Designing a minibinder against a CoA-binding protein

How does a small helical protein grip a surface that mixes glycine-rich loops with hydrophobic patches and positively charged side chains? That is the problem posed by this site on the target, a CoA-binding protein from the FCB group of bacteria.

The target sequence is: MEIQQAITTFLSAPAFAVAGASKNRSKYGNKILRCYLQNGRTAFPINPGCSDVEGHKCYTSISALPEPIESLSIITSPDVTARVVEEAIKSCVRNIWMQPGATHAGAIQRAEDAGLNVISGGPCVLVVLGYQEEA

The starting binder, of 90 residues, is: SKIEEIKKLRKKFKSPPYYWYFIYYLKEIRDELLKNGVKSKEDKELLKFIEKNLKILDKKWKKFEKEMAKKLKEDAAYWNGGGGDDDDDN

A model of the two together, with the target as the first chain:
Amino acid sequence: MEIQQAITTFLSAPAFAVAGASKNRSKYGNKILRCYLQNGRTAFPINPGCSDVEGHKCYTSISALPEPIESLSIITSPDVTARVVEEAIKSCVRNIWMQPGATHAGAIQRAEDAGLNVISGGPCVLVVLGYQEEA
Amino acid sequence: SKIEEIKKLRKKFKSPPYYWYFIYYLKEIRDELLKNGVKSKEDKELLKFIEKNLKILDKKWKKFEKEMAKKLKEDAAYWNGGGGDDDDDN
């Protein structure tokens, strides 16, 4: 029950950001961005190592995004996740979705203490939105 | 039957990201079954089937999550400015 409410709240946002986006189509950071796009959702890739992902400008950080973003997908190593979450707490982000393998226990606690909606521990946006590789 | 329904869904959704969802789905059925009481032979067979599948899925999920964390650590160079991905980018 509570996890489904958290997902519904996350997906109600008008736009999304993907921290850990990748130009490499075999990696989940790319698939997650494409998943949002094939489902008609506005999504901004964040990766300081890239200028462009799937034809979309790639941003260096949450603060560099072109508009306030309330829902942030995270697909980064656990240590990077902790840094991204500290930035998110200082921003307009209210909802965080840590993909499988991208979780950090300290970051979860920090985000929850700051009042953010946190999805972690299993849920995958590719499953929820029905990602299709050949779309 | 419920067992056949579960088998049909399992066949349809085989990729590793679905393991957590099948665990969640099976736990919901098990909890409802236990709440209502395990009385009939059919209930006992369903419970046994569910618990066997949960054991298998928990193991597969933990392996998948560990493999994902490992891959993300190998890719961390993006964030540190140390270079791109491995040279097999497509």

All structures here are computer models, and every effect on binding is predicted from them, not measured. Each variant carries mutations in the binder and is compared with the template, the best design so far, which is replaced only when a variant improves on it.

1. Binder residues D75 and D85 both form salt bridges with target K27. What does D75S+D85P do? The pair is predicted to be harmless. S75 only grazes K27, P85 makes no lasting contact, and the binder shifts its position. These salt bridges appear dispensable.

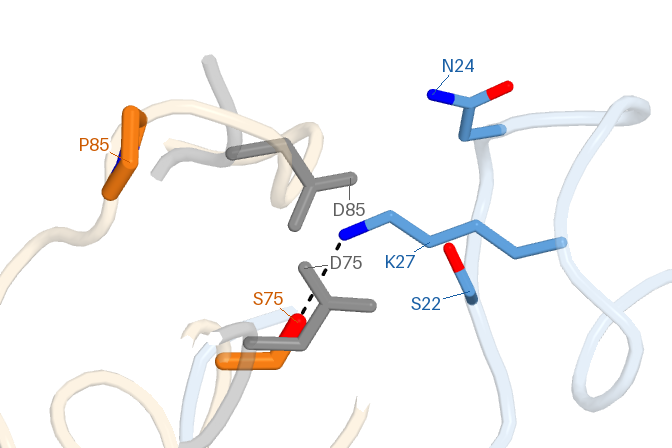
D75S+D85P near target S22, N24 and K27, with old side chains gray, new ones orange and target residues blue. Only one of the repeated predictions is pictured each time, with dashes for its possible hydrogen bonds; the discussion ignores those that don't recur across predictions.

2. In the binder's third helix, A69 touches target G101, and L72 nestles among target I75, T76, S77, G101 and A102. How does A69G+L72I fare? Predicted affinity decreases. G69 hardly reaches G101, while I72 keeps leucine's neighbors. The lost methyl group may matter, as may the weaker helix preference of both new residues.

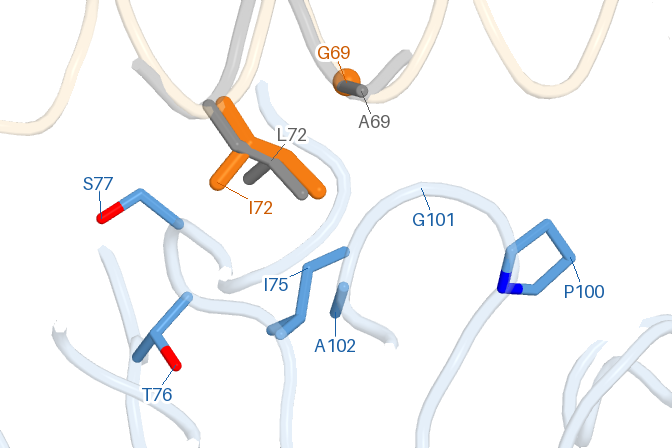
A69G+L72I beside target I75 to S77 and P100 to A102.

3. What if A69H+D75W puts rings in place of the alanine on target G101 and the aspartate paired with target K27? This is predicted to be harmful. H69 meets target P78 instead, and W75 lies against K27 without a salt bridge. Since variant 1 tolerates losing that bridge, a poor fit of one or both rings is the likelier cause.

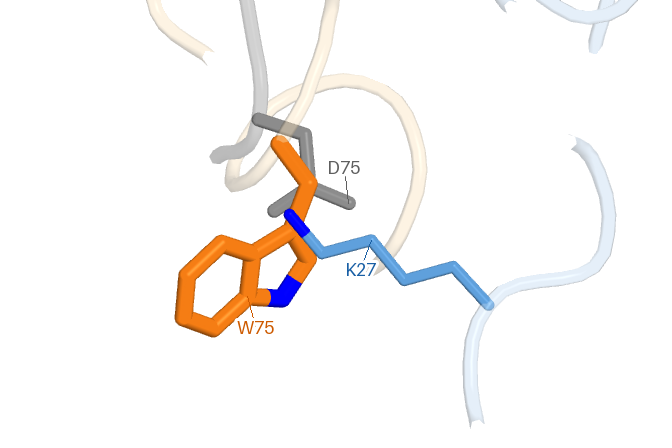
D75W beside target K27.

4. L72H+D75L alters the leucine between the target's T76 and G101 loops, along with the partner of target K27. What follows? Predicted affinity is lower. H72 retains leucine's contacts and adds a hydrogen bond to the backbone of target P100, while L75 touches target G20. Burying a polar ring may cost more than that bond repays, though either mutation could be responsible.

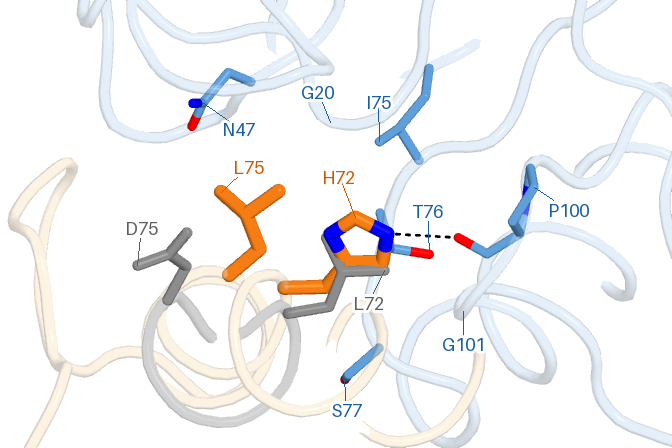
L72H+D75L with target G20, N47, T76, P100 and G101.

5. Binder M68 rests on target Y28, a helical turn from where L72 meets the target's loops. What is the effect of M68S+L72H? It is predicted to be harmful. H72 again bonds to the target's P100 backbone, and S68 leaves Y28, just brushing target P100 and G101. Both positions plausibly prefer hydrophobic side chains.

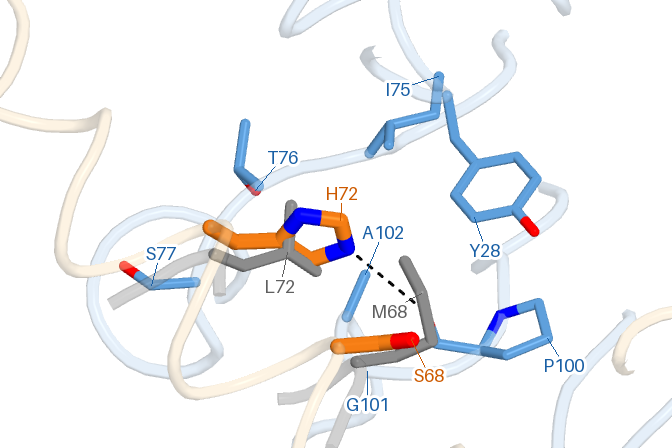
M68S+L72H with target Y28, I75 to S77 and P100 to A102.

6. How does L72N+Y78T compare, given that L72 fits between target loops and Y78 leans on target N47? Predicted affinity decreases. N72 hydrogen-bonds to the backbone of target T76 and G101 but loses I75 and A102, and T78 merely skims target G49. Polar bonds again seem a poor exchange for nonpolar contact, although the lost tyrosine may contribute.

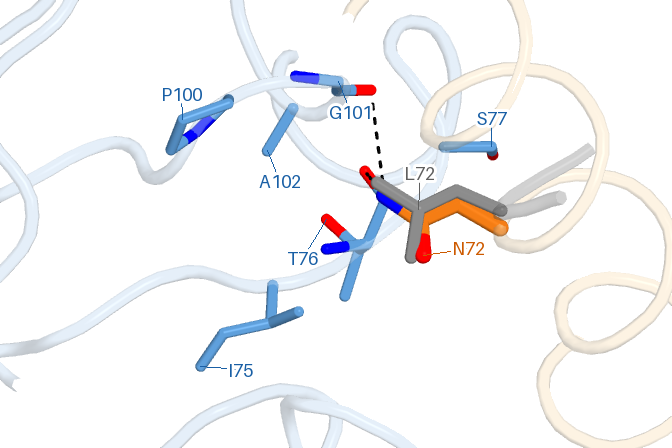
L72N among target I75 to S77 and P100 to A102.

7. W20, in the binder's second helix, contacts target I3, G122 and P123 and hydrogen-bonds to the G121 backbone. D89, in its tail, grazes target N24. What comes of W20S+D89E? Predicted affinity is far lower. The binder cannot be placed reliably, so its new contacts are unknown. Removing the large indole probably matters more than lengthening a peripheral acid.

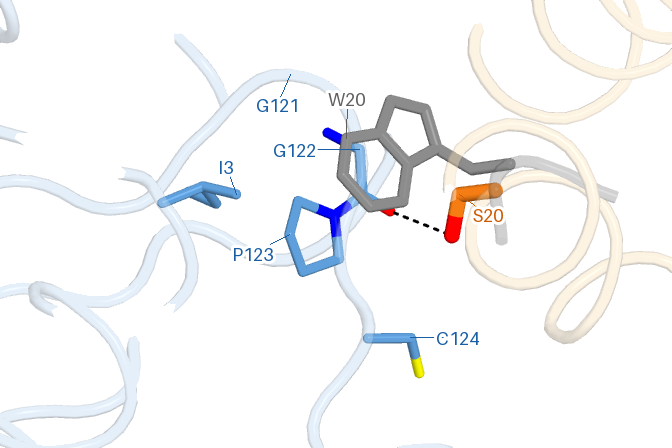
W20S with target I3 and G121 to C124.

8. Binder P17 touches target C124, while Y21 lies on target P123, V127 and V128 and bonds to the C124 backbone. What does P17E+Y21L do? Predicted affinity increases, and this variant becomes the template. E17 hydrogen-bonds to target Y28 and contacts C124 and V127, whereas L21 only brushes V127. The longer, polar residue at 17 may explain the gain, but the mutations are not tested separately.

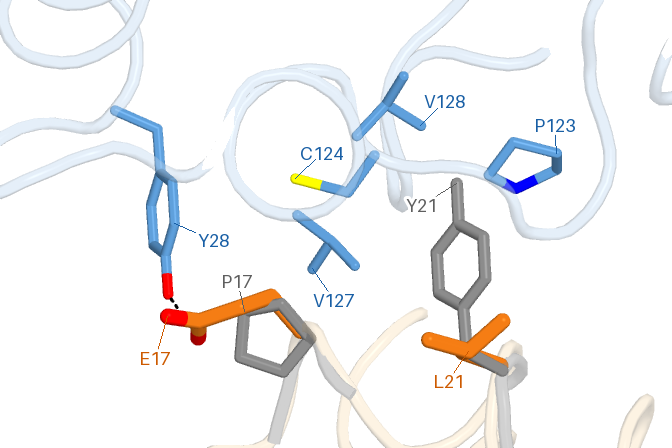
P17E+Y21L with target Y28, P123, C124, V127 and V128.

9. In this template, D85 skims target G49 and C50, and D87 hydrogen-bonds to target S22 and pairs with K27. What happens when D85H+D87Q removes both charges? Predicted affinity is about the same. H85 has slight contact with G49, and Q87 with S22 and C50. Exposed polar bonds from a flexible tail probably contribute little.

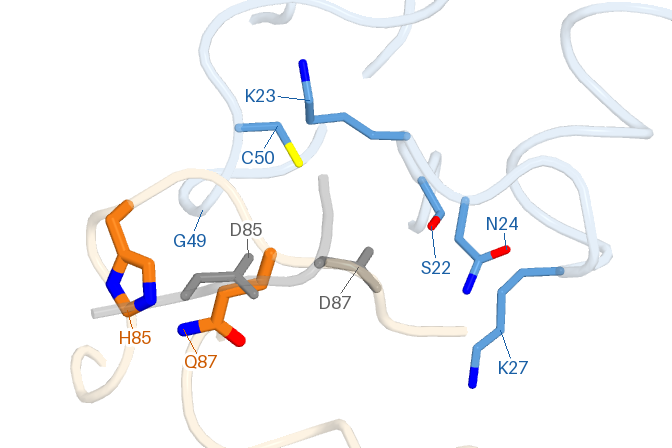
D85H+D87Q near target S22, K27, G49 and C50.

10. E17F+L72A replaces the glutamate bonded to target Y28 and the leucine spanning the target's T76 and G101 loops. With what result? The pair is predicted to be very harmful. F17 contacts target Y28, C124 and L126 without the hydrogen bond, and A72 reaches only target T76 and S77. An underfilled hollow, the missing bond or both could account for the drop.

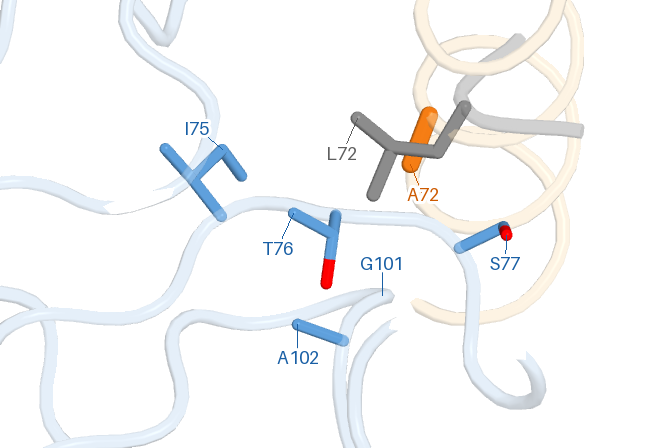
L72A with target I75, T76, S77, G101 and A102.

11. Binder Y18 touches target V127, and W79 occupies a pocket lined by target A19, G20, I46, N47, P48, T76 and V80. How does Y18V+W79F fare? Predicted affinity decreases sharply. V18 still meets V127, but F79 contacts only target P48, V80 and V84. Phenylalanine seems too small for the pocket, though binder E17 and W20 also lose contacts.

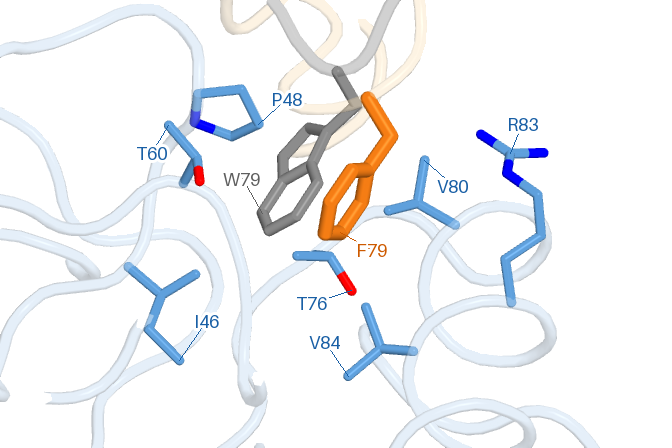
W79F with target I46, P48, T76, V80 and V84.

12. Binder L26 has no lasting contact with the target, and A69 sits against target G101. What about L26M+A69Q? It is predicted to be helpful, and both mutations enter the template. Q69 keeps G101 and also reaches target P78, while M26 stays off the interface. Flexible glutamine may span a gap that histidine does not in variant 3, although an indirect effect of M26 remains possible.

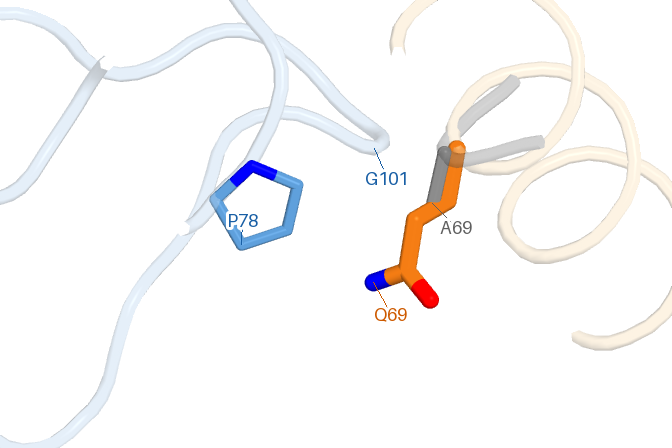
A69Q with target P78 and G101.

13. Binder G84 now grazes target G49 and C50, while D85 touches target K23 and shares a backbone hydrogen bond with G49. What does G84S+D85E bring? Predicted affinity is essentially unchanged. S84 bonds to the G49 backbone, and E85 adds hydrogen bonds to target S22 and the K23 backbone, plus a salt bridge with K27. The cost of ordering and desolvating the tail may cancel these gains.

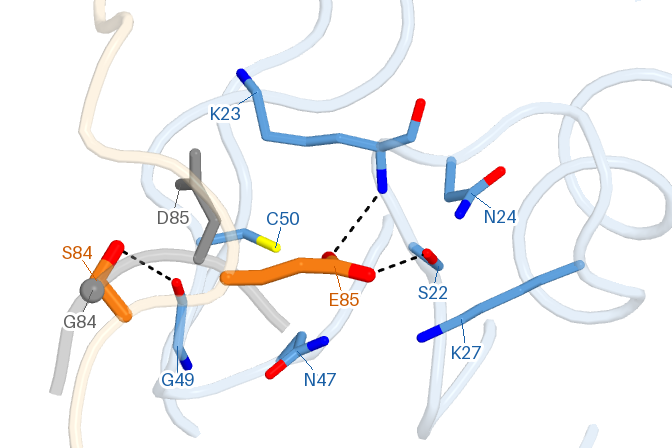
G84S+D85E near target S22, K23, K27, G49 and C50.

14. Binder K73 leans on target P78, and D85 on target K23 and G49. How does K73E+D85E compare? It is predicted to be harmless. E73 touches target S77, and this time E85 finds no stable partner. The charge at 73 seems unimportant, and the tail loosely placed.

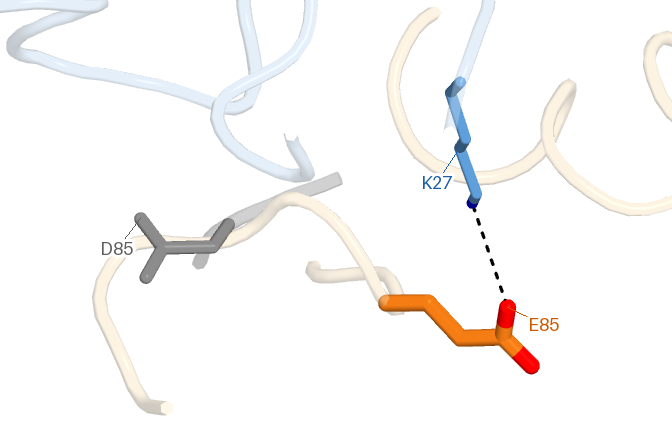
D85E and target K27, with the old binder laid onto the new pose.

15. What follows from K14P+E17Q, which changes a loop lysine off the interface and the glutamate bonded to target Y28? Predicted affinity holds steady. P14 makes no lasting contact, and Q17 preserves the Y28 bond and the contacts with target C124 and V127. Shape and hydrogen bonding appear to matter more here than charge.

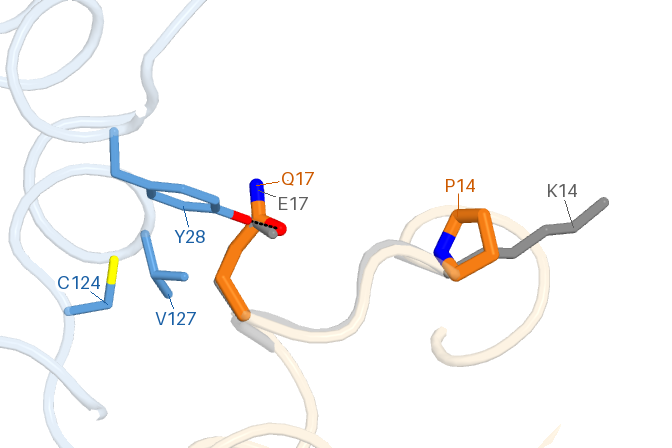
K14P+E17Q with target Y28, C124 and V127.

16. Binder D87 rests against target N24, which D89 just brushes. What is the effect of D87N+D89L? Predicted affinity hardly moves. Neither new residue keeps hold of the target, again suggesting that these tail charges are expendable.

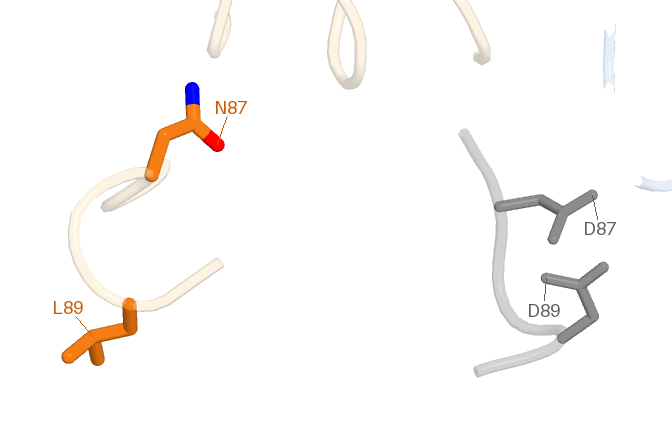
D87N+D89L, with the old binder laid onto the new pose and no target residue close enough to draw.

17. D75E+D89W lengthens the acid paired with target K27 and enlarges the residue grazing target N24. How does it fare? The pair is predicted to be harmless. E75 keeps the salt bridge, and W89 reaches target A19, P48, T76 and V80. The contacts do not explain why this brings no gain.

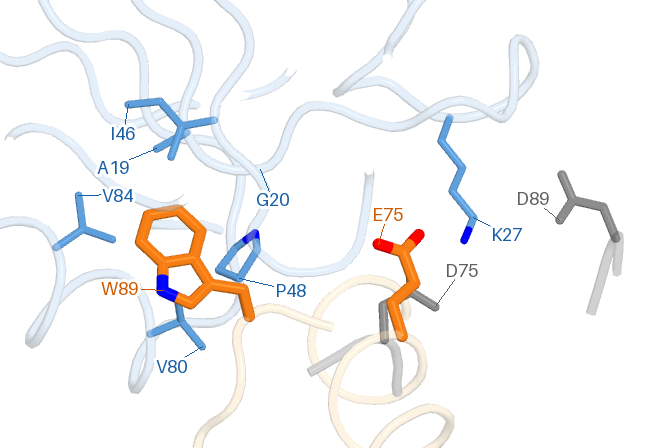
D75E+D89W with target A19, K27, P48 and V80, the old binder laid onto the new pose.

The best design is variant 12, which carries P17E+Y21L+L26M+A69Q and has a far higher predicted affinity than the start, with a confidently modelled interface.

Its sequence is: SKIEEIKKLRKKFKSPEYYWLFIYYMKEIRDELLKNGVKSKEDKELLKFIEKNLKILDKKWKKFEKEMQKKLKEDAAYWNGGGGDDDDDN

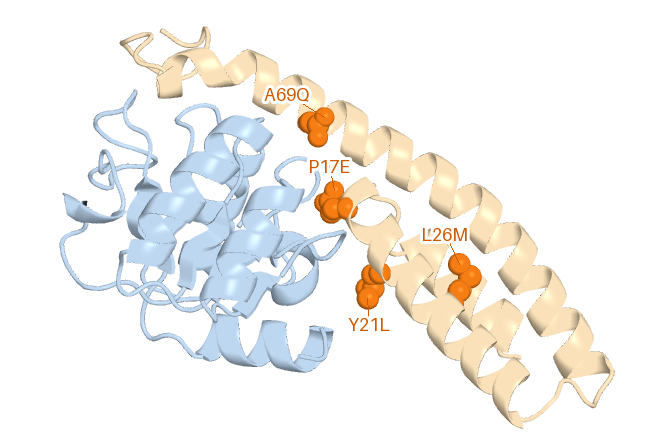
The final complex, with the target pale blue, the binder pale orange and side chains that differ from the start as orange spheres.

What does this target want from a binder? The predictions favor well-fitted hydrophobic anchors on the helices: W20 against target G121 to P123, L72 between the target's T76 and G101 loops, and W79 in the pocket around target P48 and V80. Binder W61, F64 and M68 add contact around target P100 and Y28. The predictions also favor long polar side chains nearby, with glutamate or glutamine at 17 bonding to target Y28, and glutamine at 69 spanning target P78 and G101. Because mutations come in pairs, these assignments are inferences.

The predictions argue against shrinking the anchors, putting a polar or beta-branched residue at 72, and using serine at 68 or glycine or histidine at 69. They offer little reward for tuning the acidic tail or adding salt bridges to target K27.